Student: The target is a bacterial DOT1 domain-containing protein: MEKSITGRVLATIAGFYDERRYGYEGFEGYRKSTDLFKLAECAAAMRASGYIGPERTVFADLGCADGRVNVLMSYFVKTSIGIEIDPEILSEYPQRKEDVETLLREAQLPLPPPNIFLLSGSSLEPDTYRRVFEATGVRFSDIDLFYTYITLHDVFAGKIENEARPGALYLVYGFGRILPRYERLELLVPDPGGQGIAALYVKRD

The starting design is a 74-residue minibinder: MSEEERIYYELAKESIEDFLEELGEYNSQVVVSRARALLFAGYPDLAEEFLERVEEIVRENPGYGILLEALKNV

A model of the two together, with the target as the first chain:
């Protein structure tokens, strides 16, 4: 049972999205998505440890789908940026956000802050980040926490190694208790929040 | 071998078995990515074994062939 207002918000958001899939049928059809109840525990642990904060953290979800992680993270960070290459999947965001806000409002709980910025585009292309800058003033090197679901974890690790600021964090969901190593990222927290589903890395230099 | 290294290796093996119990919940991209994670964790033996067990699911995924080539170089 969630006893705090924050806990009730997170449970409402996670309960709403975890019951819903996104995307298409077919070869790359329905994907098992992030378990937001588990991700909320990861975020709370990172907040409690001081790795993130709502007054300072610039967050980017690399492959944000319908924006569900961005909605969850909006309560933990200053800026919640999402990038999704498939505009049809991204188009699911507005109605779903409105629906979850209705649930929050009915429960007299705080709505997501107005800090969510979702863009369609490739997370690997420079043009995407120019559009992010135009919308938010954020450059790639200003991003404090990168997030991705497992599928391109090694490709995004490479981009972060080459382009992110020293001190940037990288959270990858989906490994279970497998702990990949990346040449220029340090494994900072092997299992944030104790959920057995994510690993947190840092770029030291 | 260190005790810590053995513990992490055994946890990776357990994670593989847990994942295999839910195999029908994932598309081939996620399954291939799990194998890449094993390779990046330094467990090419587990990655190869896992790919053999899931071959029918991933054999048509472009990442499968790329991963097999990567395993030859380990």
């Amino acid at each position: 049972m969630e006893k705090s207002i924050t806990g009730r918000v997170l449970a409402t958001i996670a309960g709403f999205y975890d019951e819903r899939r996104y995307g298409y049928e077919g070869f790359e059809g329905y994907r098992k998505s992030t378990d937001l109840f588990k991700l909320a525990e990861c975020a709370a642990a990172m907040r409690a440890s001081g790795y993130i904060g709502p007054e300072r953290t610039v967050f980017a979800d690399l492959g944000c789908a319908d924006g569900r992680v961005n909605v969850l993270m909006s309560y933990f960070v200053k800026t919640s940026i999402g990038i999704e290459i498939d505009p049809e999947i991204l188009s699911e965001y507005p109605q779903r956000k409105e629906d979850v806000e209705t649930l929050l409002r009915e429960a007299q709980l705080p709505l997501p802050p107005p800090n969510i910025f979702l863009l369609s585009g490739s997370s690997l292309e420079p043009d995407t980040y120019r559009r992010v800058f135009e919308a938010t003033g954020v450059r790639f090197s200003d991003i404090d926490l990168f997030y991705t679901y497992i599928t391109l974890h090694d490709v995004f690790a490479g981009k972060i190694e080459n382009e992110a600021r020293p001190g940037a964090l990288y959270l990858v969901y989906g490994f279970g208790r497998i702990l990949p190593r990346y040449e220029r990222l340090e494994l900072l927290v092997p299992d944030p929040g104790g959920q057995g589903i994510a690993a947190l890395y840092v770029k030291r230099d | 071998m260190s005790e810590e290294e053995r513990i992490y290796y055994e946890l990776a093996k357990e994670s593989i078995e847990d994942f295999l119990e839910e195999l029908g919940e994932y598309n081939s991209q996620v399954v291939v990515s799990r194998a890449r994670a094993l390779l990046f964790a330094g467990y090419p033996d587990l990655a190869e074994e896992f790919l053999e067990r899931v071959e029918e699911i991933v054999r048509e995924n472009p990442g499968y062939g790329i991963l097999l080539e990567a395993l030859k170089n380990v």

Where do they meet?

Tutor: Mostly on target loops. The binder's helix 2 lies along target residues 150–154 and 174–182, while helix 1 reaches target Arg177, Ile178, Leu179 and Lys32. All structures and binding outcomes here are computed, not measured.

Student: What does Ser28Asp/Asn61Tyr do in the first round?

Tutor: Predicted binding is greatly reduced. In helix 2, position 28 loses its light contact with target Phe27 and Glu28, while loop residue Tyr61 settles against that phenylalanine. Repulsion between Asp28 and the target's glutamate may contribute.

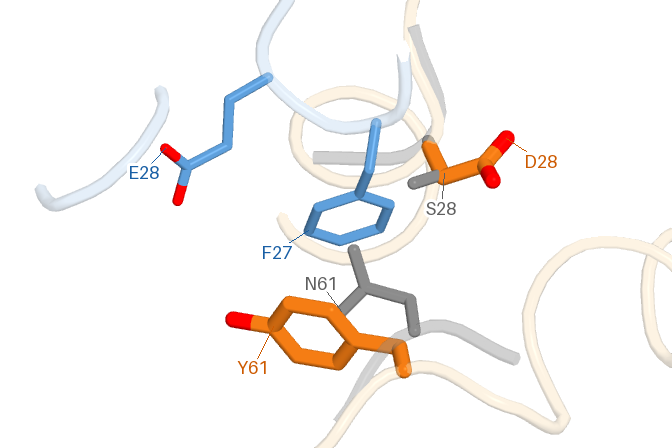
Ser28Asp/Asn61Tyr near target Phe27 and Glu28, with old side chains gray, new ones orange and target residues blue. These views use one predicted model apiece and draw its polar contacts as dashes; the text follows the consensus of the predictions, so the two can differ.

Student: And Ser33His/Arg36Tyr, in helix 2?

Tutor: This is expected to be a far weaker binder. Both original residues hydrogen-bond to the backbone of target Thr151, and Arg36 forms a salt bridge with target Asp154. The variant cannot be placed reliably, perhaps because the rings do not fit.

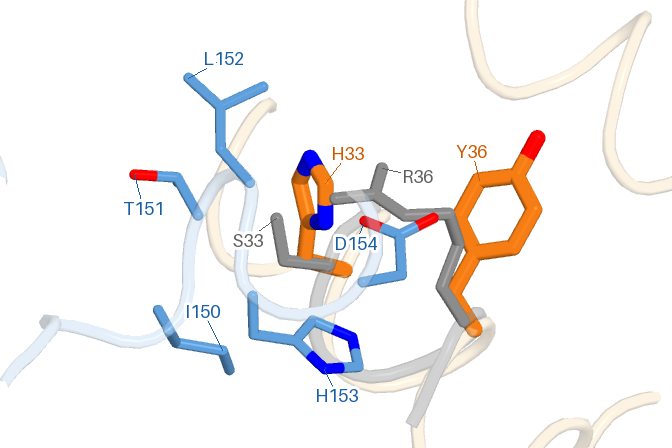
Ser33His/Arg36Tyr beside target residues Ile150 to Asp154.

Student: What about Arg34Phe/Phe40Arg, in the same helix?

Tutor: Predicted binding is greatly improved, and this becomes the working design. Position 34 trades a hydrogen bond to target Gly174 for packing against target Phe175, keeping Ile178. Arg40 retains most of the old ring's contacts and adds a hydrogen bond to the backbone of target Arg181. Phe34 plausibly suits its hydrophobic neighbours, but the replacements share the credit.

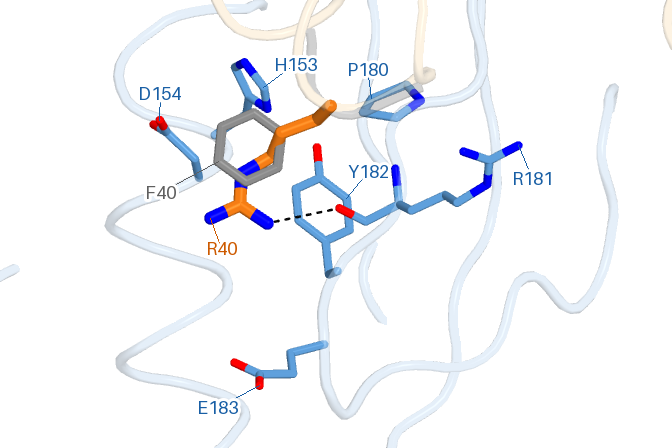
Phe40Arg with target Asp154, Pro180, Arg181 and Tyr182.

Student: How does Glu22Asn/Glu25His fare in helix 1?

Tutor: Predicted binding is about unchanged, so the working design stays. Salt bridges to target Lys32 and Arg21 disappear, but both new residues touch the lysine, and His25 keeps the backbone hydrogen bond to it.

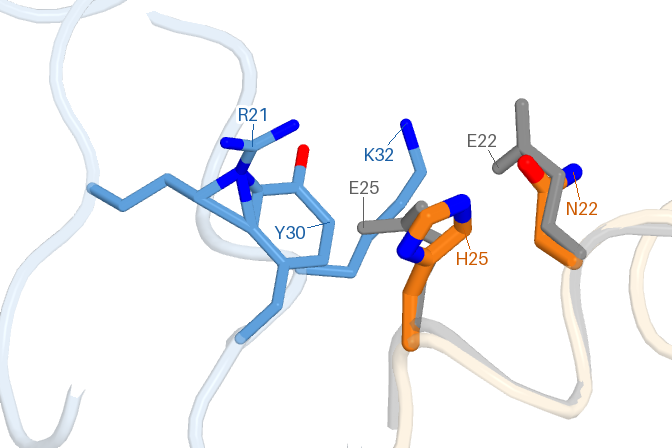
Glu22Asn/Glu25His with target Arg21, Tyr30 and Lys32.

Student: And Asn27Tyr/Ala37Ser?

Tutor: The pair is expected to hurt badly. Loop residue 27 goes from grazing target Phe27 and Tyr30 to resting on target Arg31. In helix 2, Ser37 contacts target Phe175 and Pro180 as alanine does, but its hydroxyl may be poorly satisfied in such nonpolar surroundings.

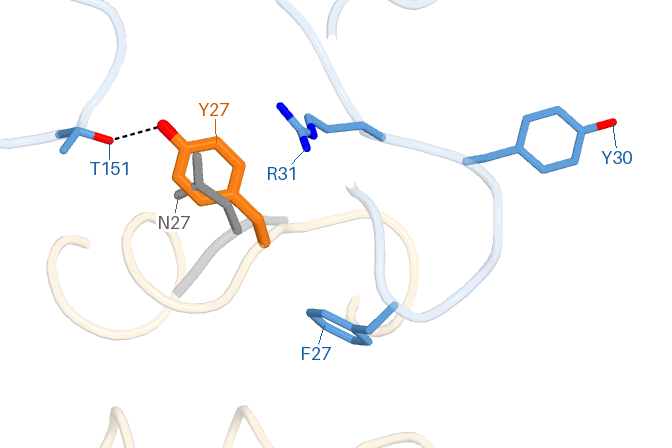
Asn27Tyr with target Phe27, Tyr30 and Arg31.

Student: What comes of Ala12Arg/Glu22Phe, in helix 1?

Tutor: It is far inferior by the score. Where alanine only brushes target Ile178, Arg12 hydrogen-bonds to the backbone of target Arg177. However, position 22 loses its salt bridge to target Lys32, and binder Tyr8 leaves target Leu179. Similar losses are tolerated in other rounds, so the cause is unclear.

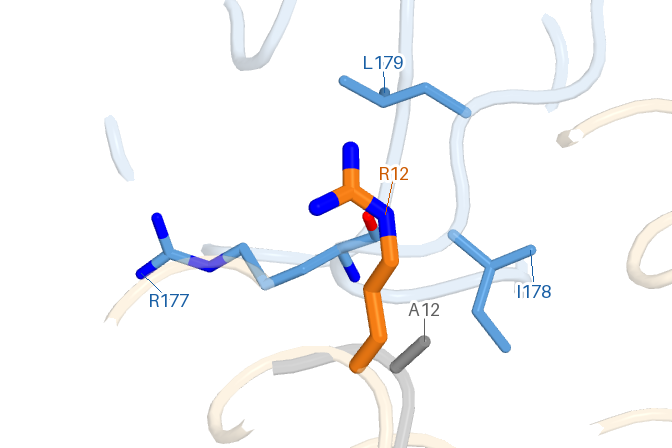
Ala12Arg with target Arg177, Ile178 and Leu179.

Student: And Tyr26Phe/Ala41Arg?

Tutor: Predicted binding is reduced. Loop residue 26 still lies against target Lys32. In helix 2, Arg41 makes firmer contact with target Ile178 than alanine does, but brings positive charge near target Arg181, a possible penalty.

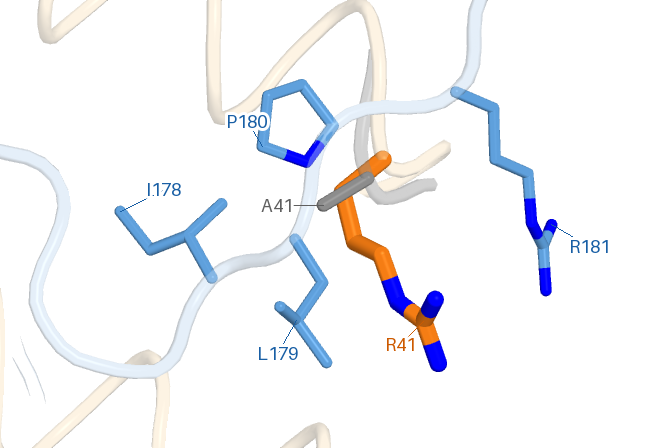
Ala41Arg beside target residues Ile178 to Arg181.

Student: What about Asn27Lys/Arg36His?

Tutor: A much weaker binder is expected. Both original residues touch the target only lightly in the working design, and the variant has no dependable pose, so contacts cannot explain the drop.

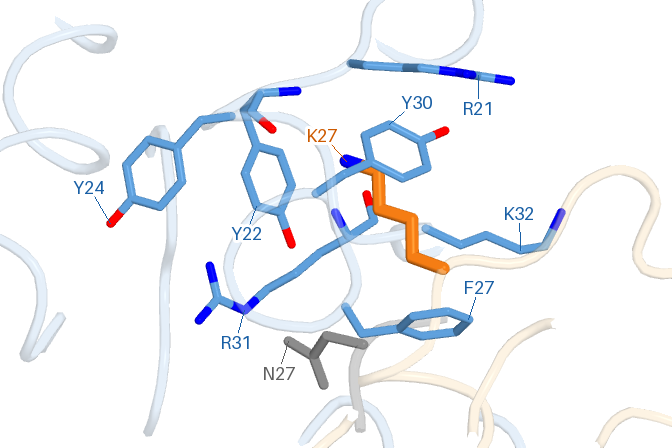
Asn27Lys laid onto the earlier design's pose, near target Phe27, Tyr30 and Arg31.

Student: How about Val30Met/Ser33Asp, in helix 2?

Tutor: This is expected to help, and both replacements join the working design. The longer Met30 reaches target Tyr149 as well as Ile150. Asp33 keeps serine's hydrogen bonds to target Leu152 and His153 and adds packing against target Thr151 and His153. The fuller fit may outweigh having target Asp154's like charge nearby.

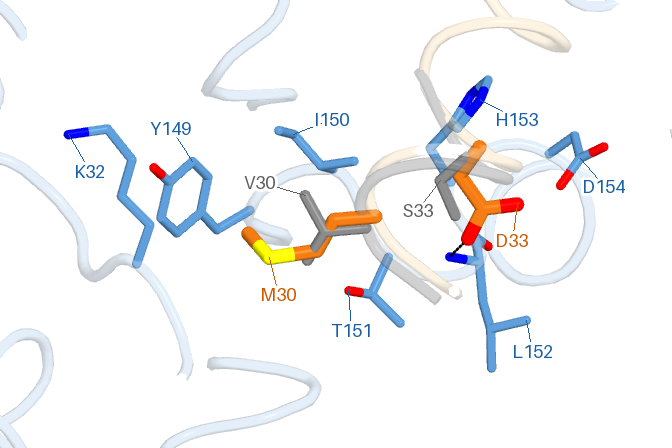
Val30Met/Ser33Asp beside target residues Tyr149 to Asp154.

Student: And Tyr9Arg/Tyr64Leu?

Tutor: The score is about level, so neither is kept. Position 9 in helix 1 makes no lasting target contact either way, and loop residue Leu64 covers target Phe27 as tyrosine does.

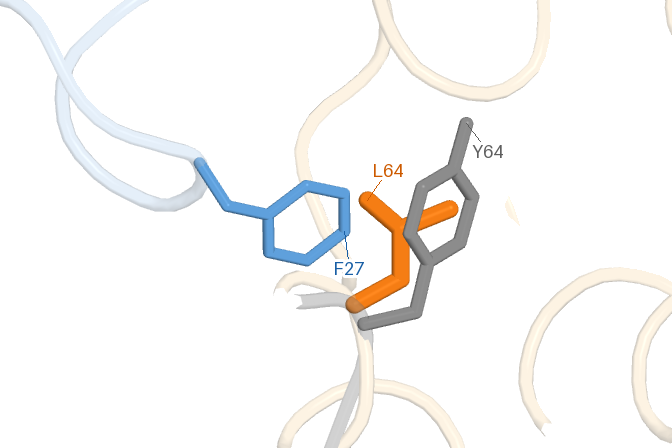
Tyr64Leu with target Phe27.

Student: What does Leu23Phe/Ala37Val do?

Tutor: Predicted binding is sharply reduced. In helix 1, position 23 goes from skimming target Phe27 to leaning on target Lys32. Val37 adds contacts with target His153 and Ile178, while binder Asp33 loses its packing against that histidine. The branched valine may crowd a space suited to alanine.

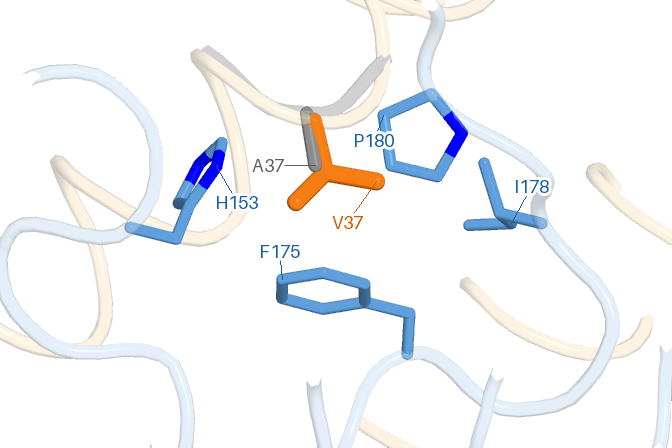
Ala37Val among target His153, Phe175, Ile178 and Pro180.

Student: And Ile7Arg/Tyr8Glu, in helix 1?

Tutor: Little change in binding is expected, and the working design stands. Position 7 has no stable target contact before or after. Glu8 gives up tyrosine's contact with target Leu179, which seems dispensable.

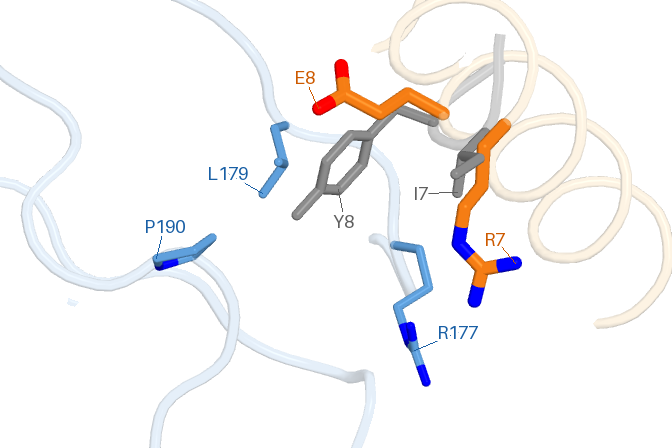
Ile7Arg/Tyr8Glu with target Arg177, Leu179 and Pro190.

Student: What about Ser28Phe/Arg36Asn?

Tutor: Predicted binding is essentially unchanged, so the pair is dropped. Position 28 loses its hydrogen bond to target Glu28. Asn36, replacing a loosely engaged arginine, hydrogen-bonds to target His153 and touches target Asp154. Loss and gain may cancel.

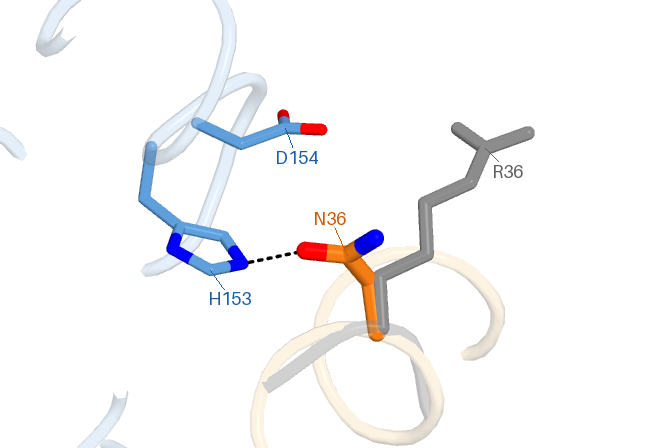
Arg36Asn with target His153 and Asp154.

Student: How does Glu25Tyr/Asn27Asp compare?

Tutor: It roughly ties by the score and is not adopted. Tyr25 loses the salt bridge to target Arg21 but preserves the backbone bond to target Lys32. Asp27 gains a salt bridge to target Arg31, perhaps offset by approaching the target's own Glu25.

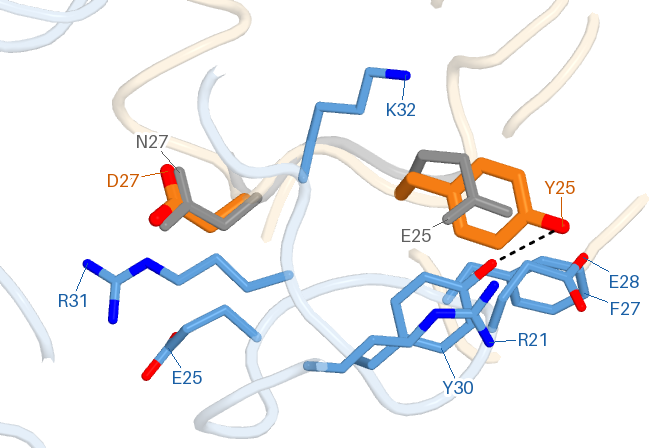
Glu25Tyr/Asn27Asp with target Arg21, Glu25, Arg31 and Lys32.

Student: And Ser28Leu/Arg40Lys?

Tutor: Predicted binding stays about the same, and neither carries forward. Leu28 lets go of target Glu28. Lys40 loses target Asp154 and Tyr182 but keeps target Pro180 and the bond between its own backbone and that of target Arg181, which may be what matters.

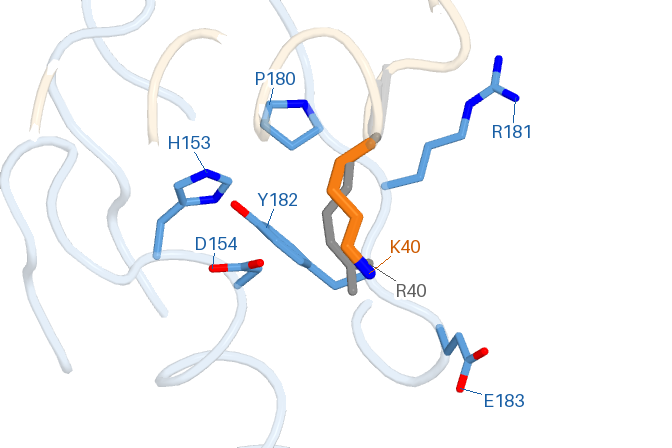
Arg40Lys with target Asp154, Pro180, Arg181 and Tyr182.

Student: What comes of Tyr26Asp/Ser28Ala?

Tutor: It is expected to be a weaker binder. Position 26 leaves target Lys32 and Ile150 for target Tyr30, and Ala28 exchanges the bond to target Glu28 for contact with target Phe27. Binder Glu25 also loses its hold on target Arg21 and Lys32, suggesting that the ring at 26 helps position this stretch.

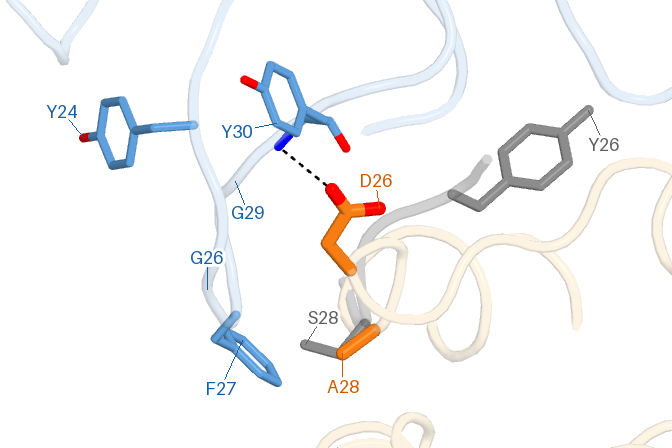
Tyr26Asp/Ser28Ala near target Phe27 and Tyr30, with the old binder laid onto the new pose.

Student: And Gly24Ile/Arg40Phe?

Tutor: No real change in binding is predicted, so the working design remains. Ile24 in helix 1 meets target Phe27 more fully than glycine does. Phe40 keeps arginine's packing partners and main-chain bond but loses the additional bond to target Arg181. This hints that Phe34 drives the earlier gain, though Ile24 could mask a loss.

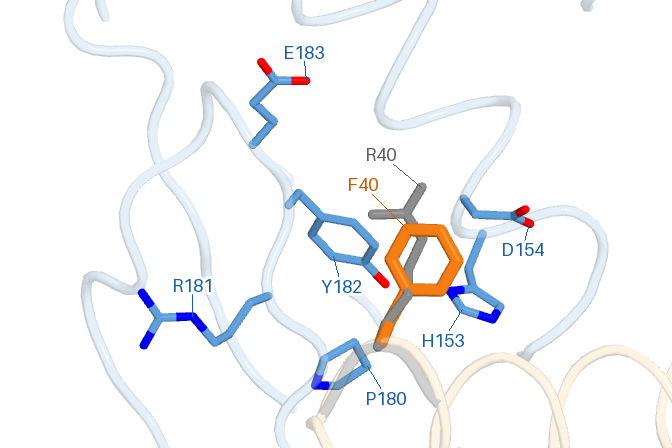
Arg40Phe with target Asp154, Pro180, Arg181 and Tyr182.

Student: What about Tyr8Glu/Leu67Tyr?

Tutor: Predicted binding is about unchanged, and neither is retained. Glu8 again loses target Leu179, and Tyr67 in helix 4 only grazes target Phe27, against which leucine sits well.

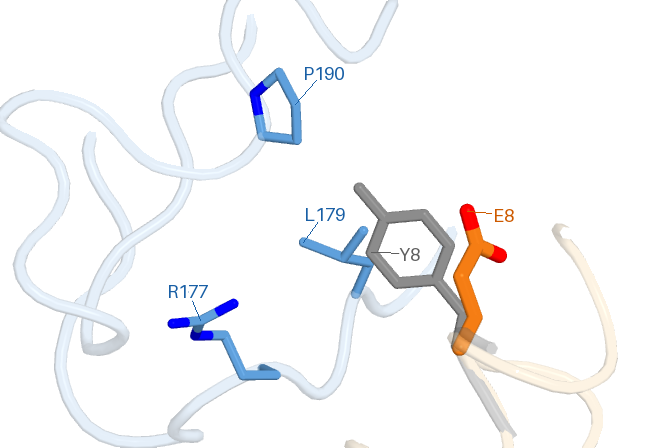
Tyr8Glu with target Arg177, Leu179 and Pro190.

Student: Which design is best overall?

Tutor: The one carrying Val30Met/Ser33Asp/Arg34Phe/Phe40Arg. Its interface is confidently modelled, and it is expected to be a far stronger binder than the start: MSEEERIYYELAKESIEDFLEELGEYNSQMVVDFARALLRAGYPDLAEEFLERVEEIVRENPGYGILLEALKNV

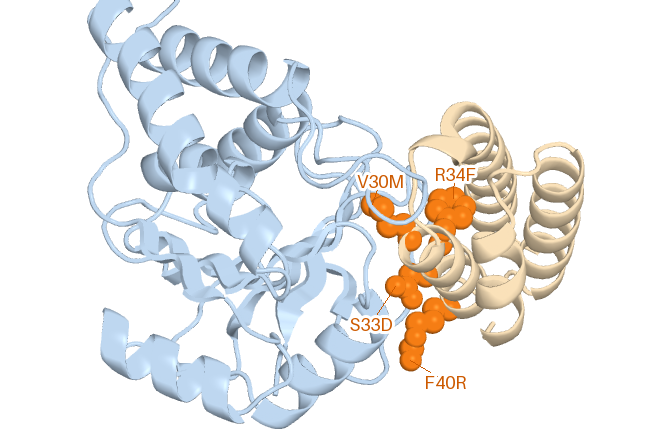
The whole final complex, with the target pale blue, the binder pale orange and side chains that differ from the start as orange spheres.

Student: So what does this target want from a binder?

Tutor: The predictions favor an interface carried by helix 2, though paired replacements make each preference an inference. They favor hydrophobic side chains at 30, against target Tyr149 and Ile150, and at 34, against target Phe175 and Ile178. Position 33 suits a compact hydrogen-bonding residue such as aspartate, and 37 suits alanine. Arginine, lysine or phenylalanine can serve at 40, touching target Pro180 and pairing backbones with target Arg181.

Around this core, the favored design keeps Ser15 bonded to target Arg177, the backbone of 25 bonded to target Lys32, and Tyr26 against that lysine. Positions 7, 8, 9 and 64 appear tolerant.

The predictions disfavor pairs that put a larger or polar residue at 37, a ring at 36, or arginine at 12 or 41, as well as those with aspartate at 26 or 28 or with tyrosine or lysine at 27. Extra contacts alone do not ensure better predicted binding.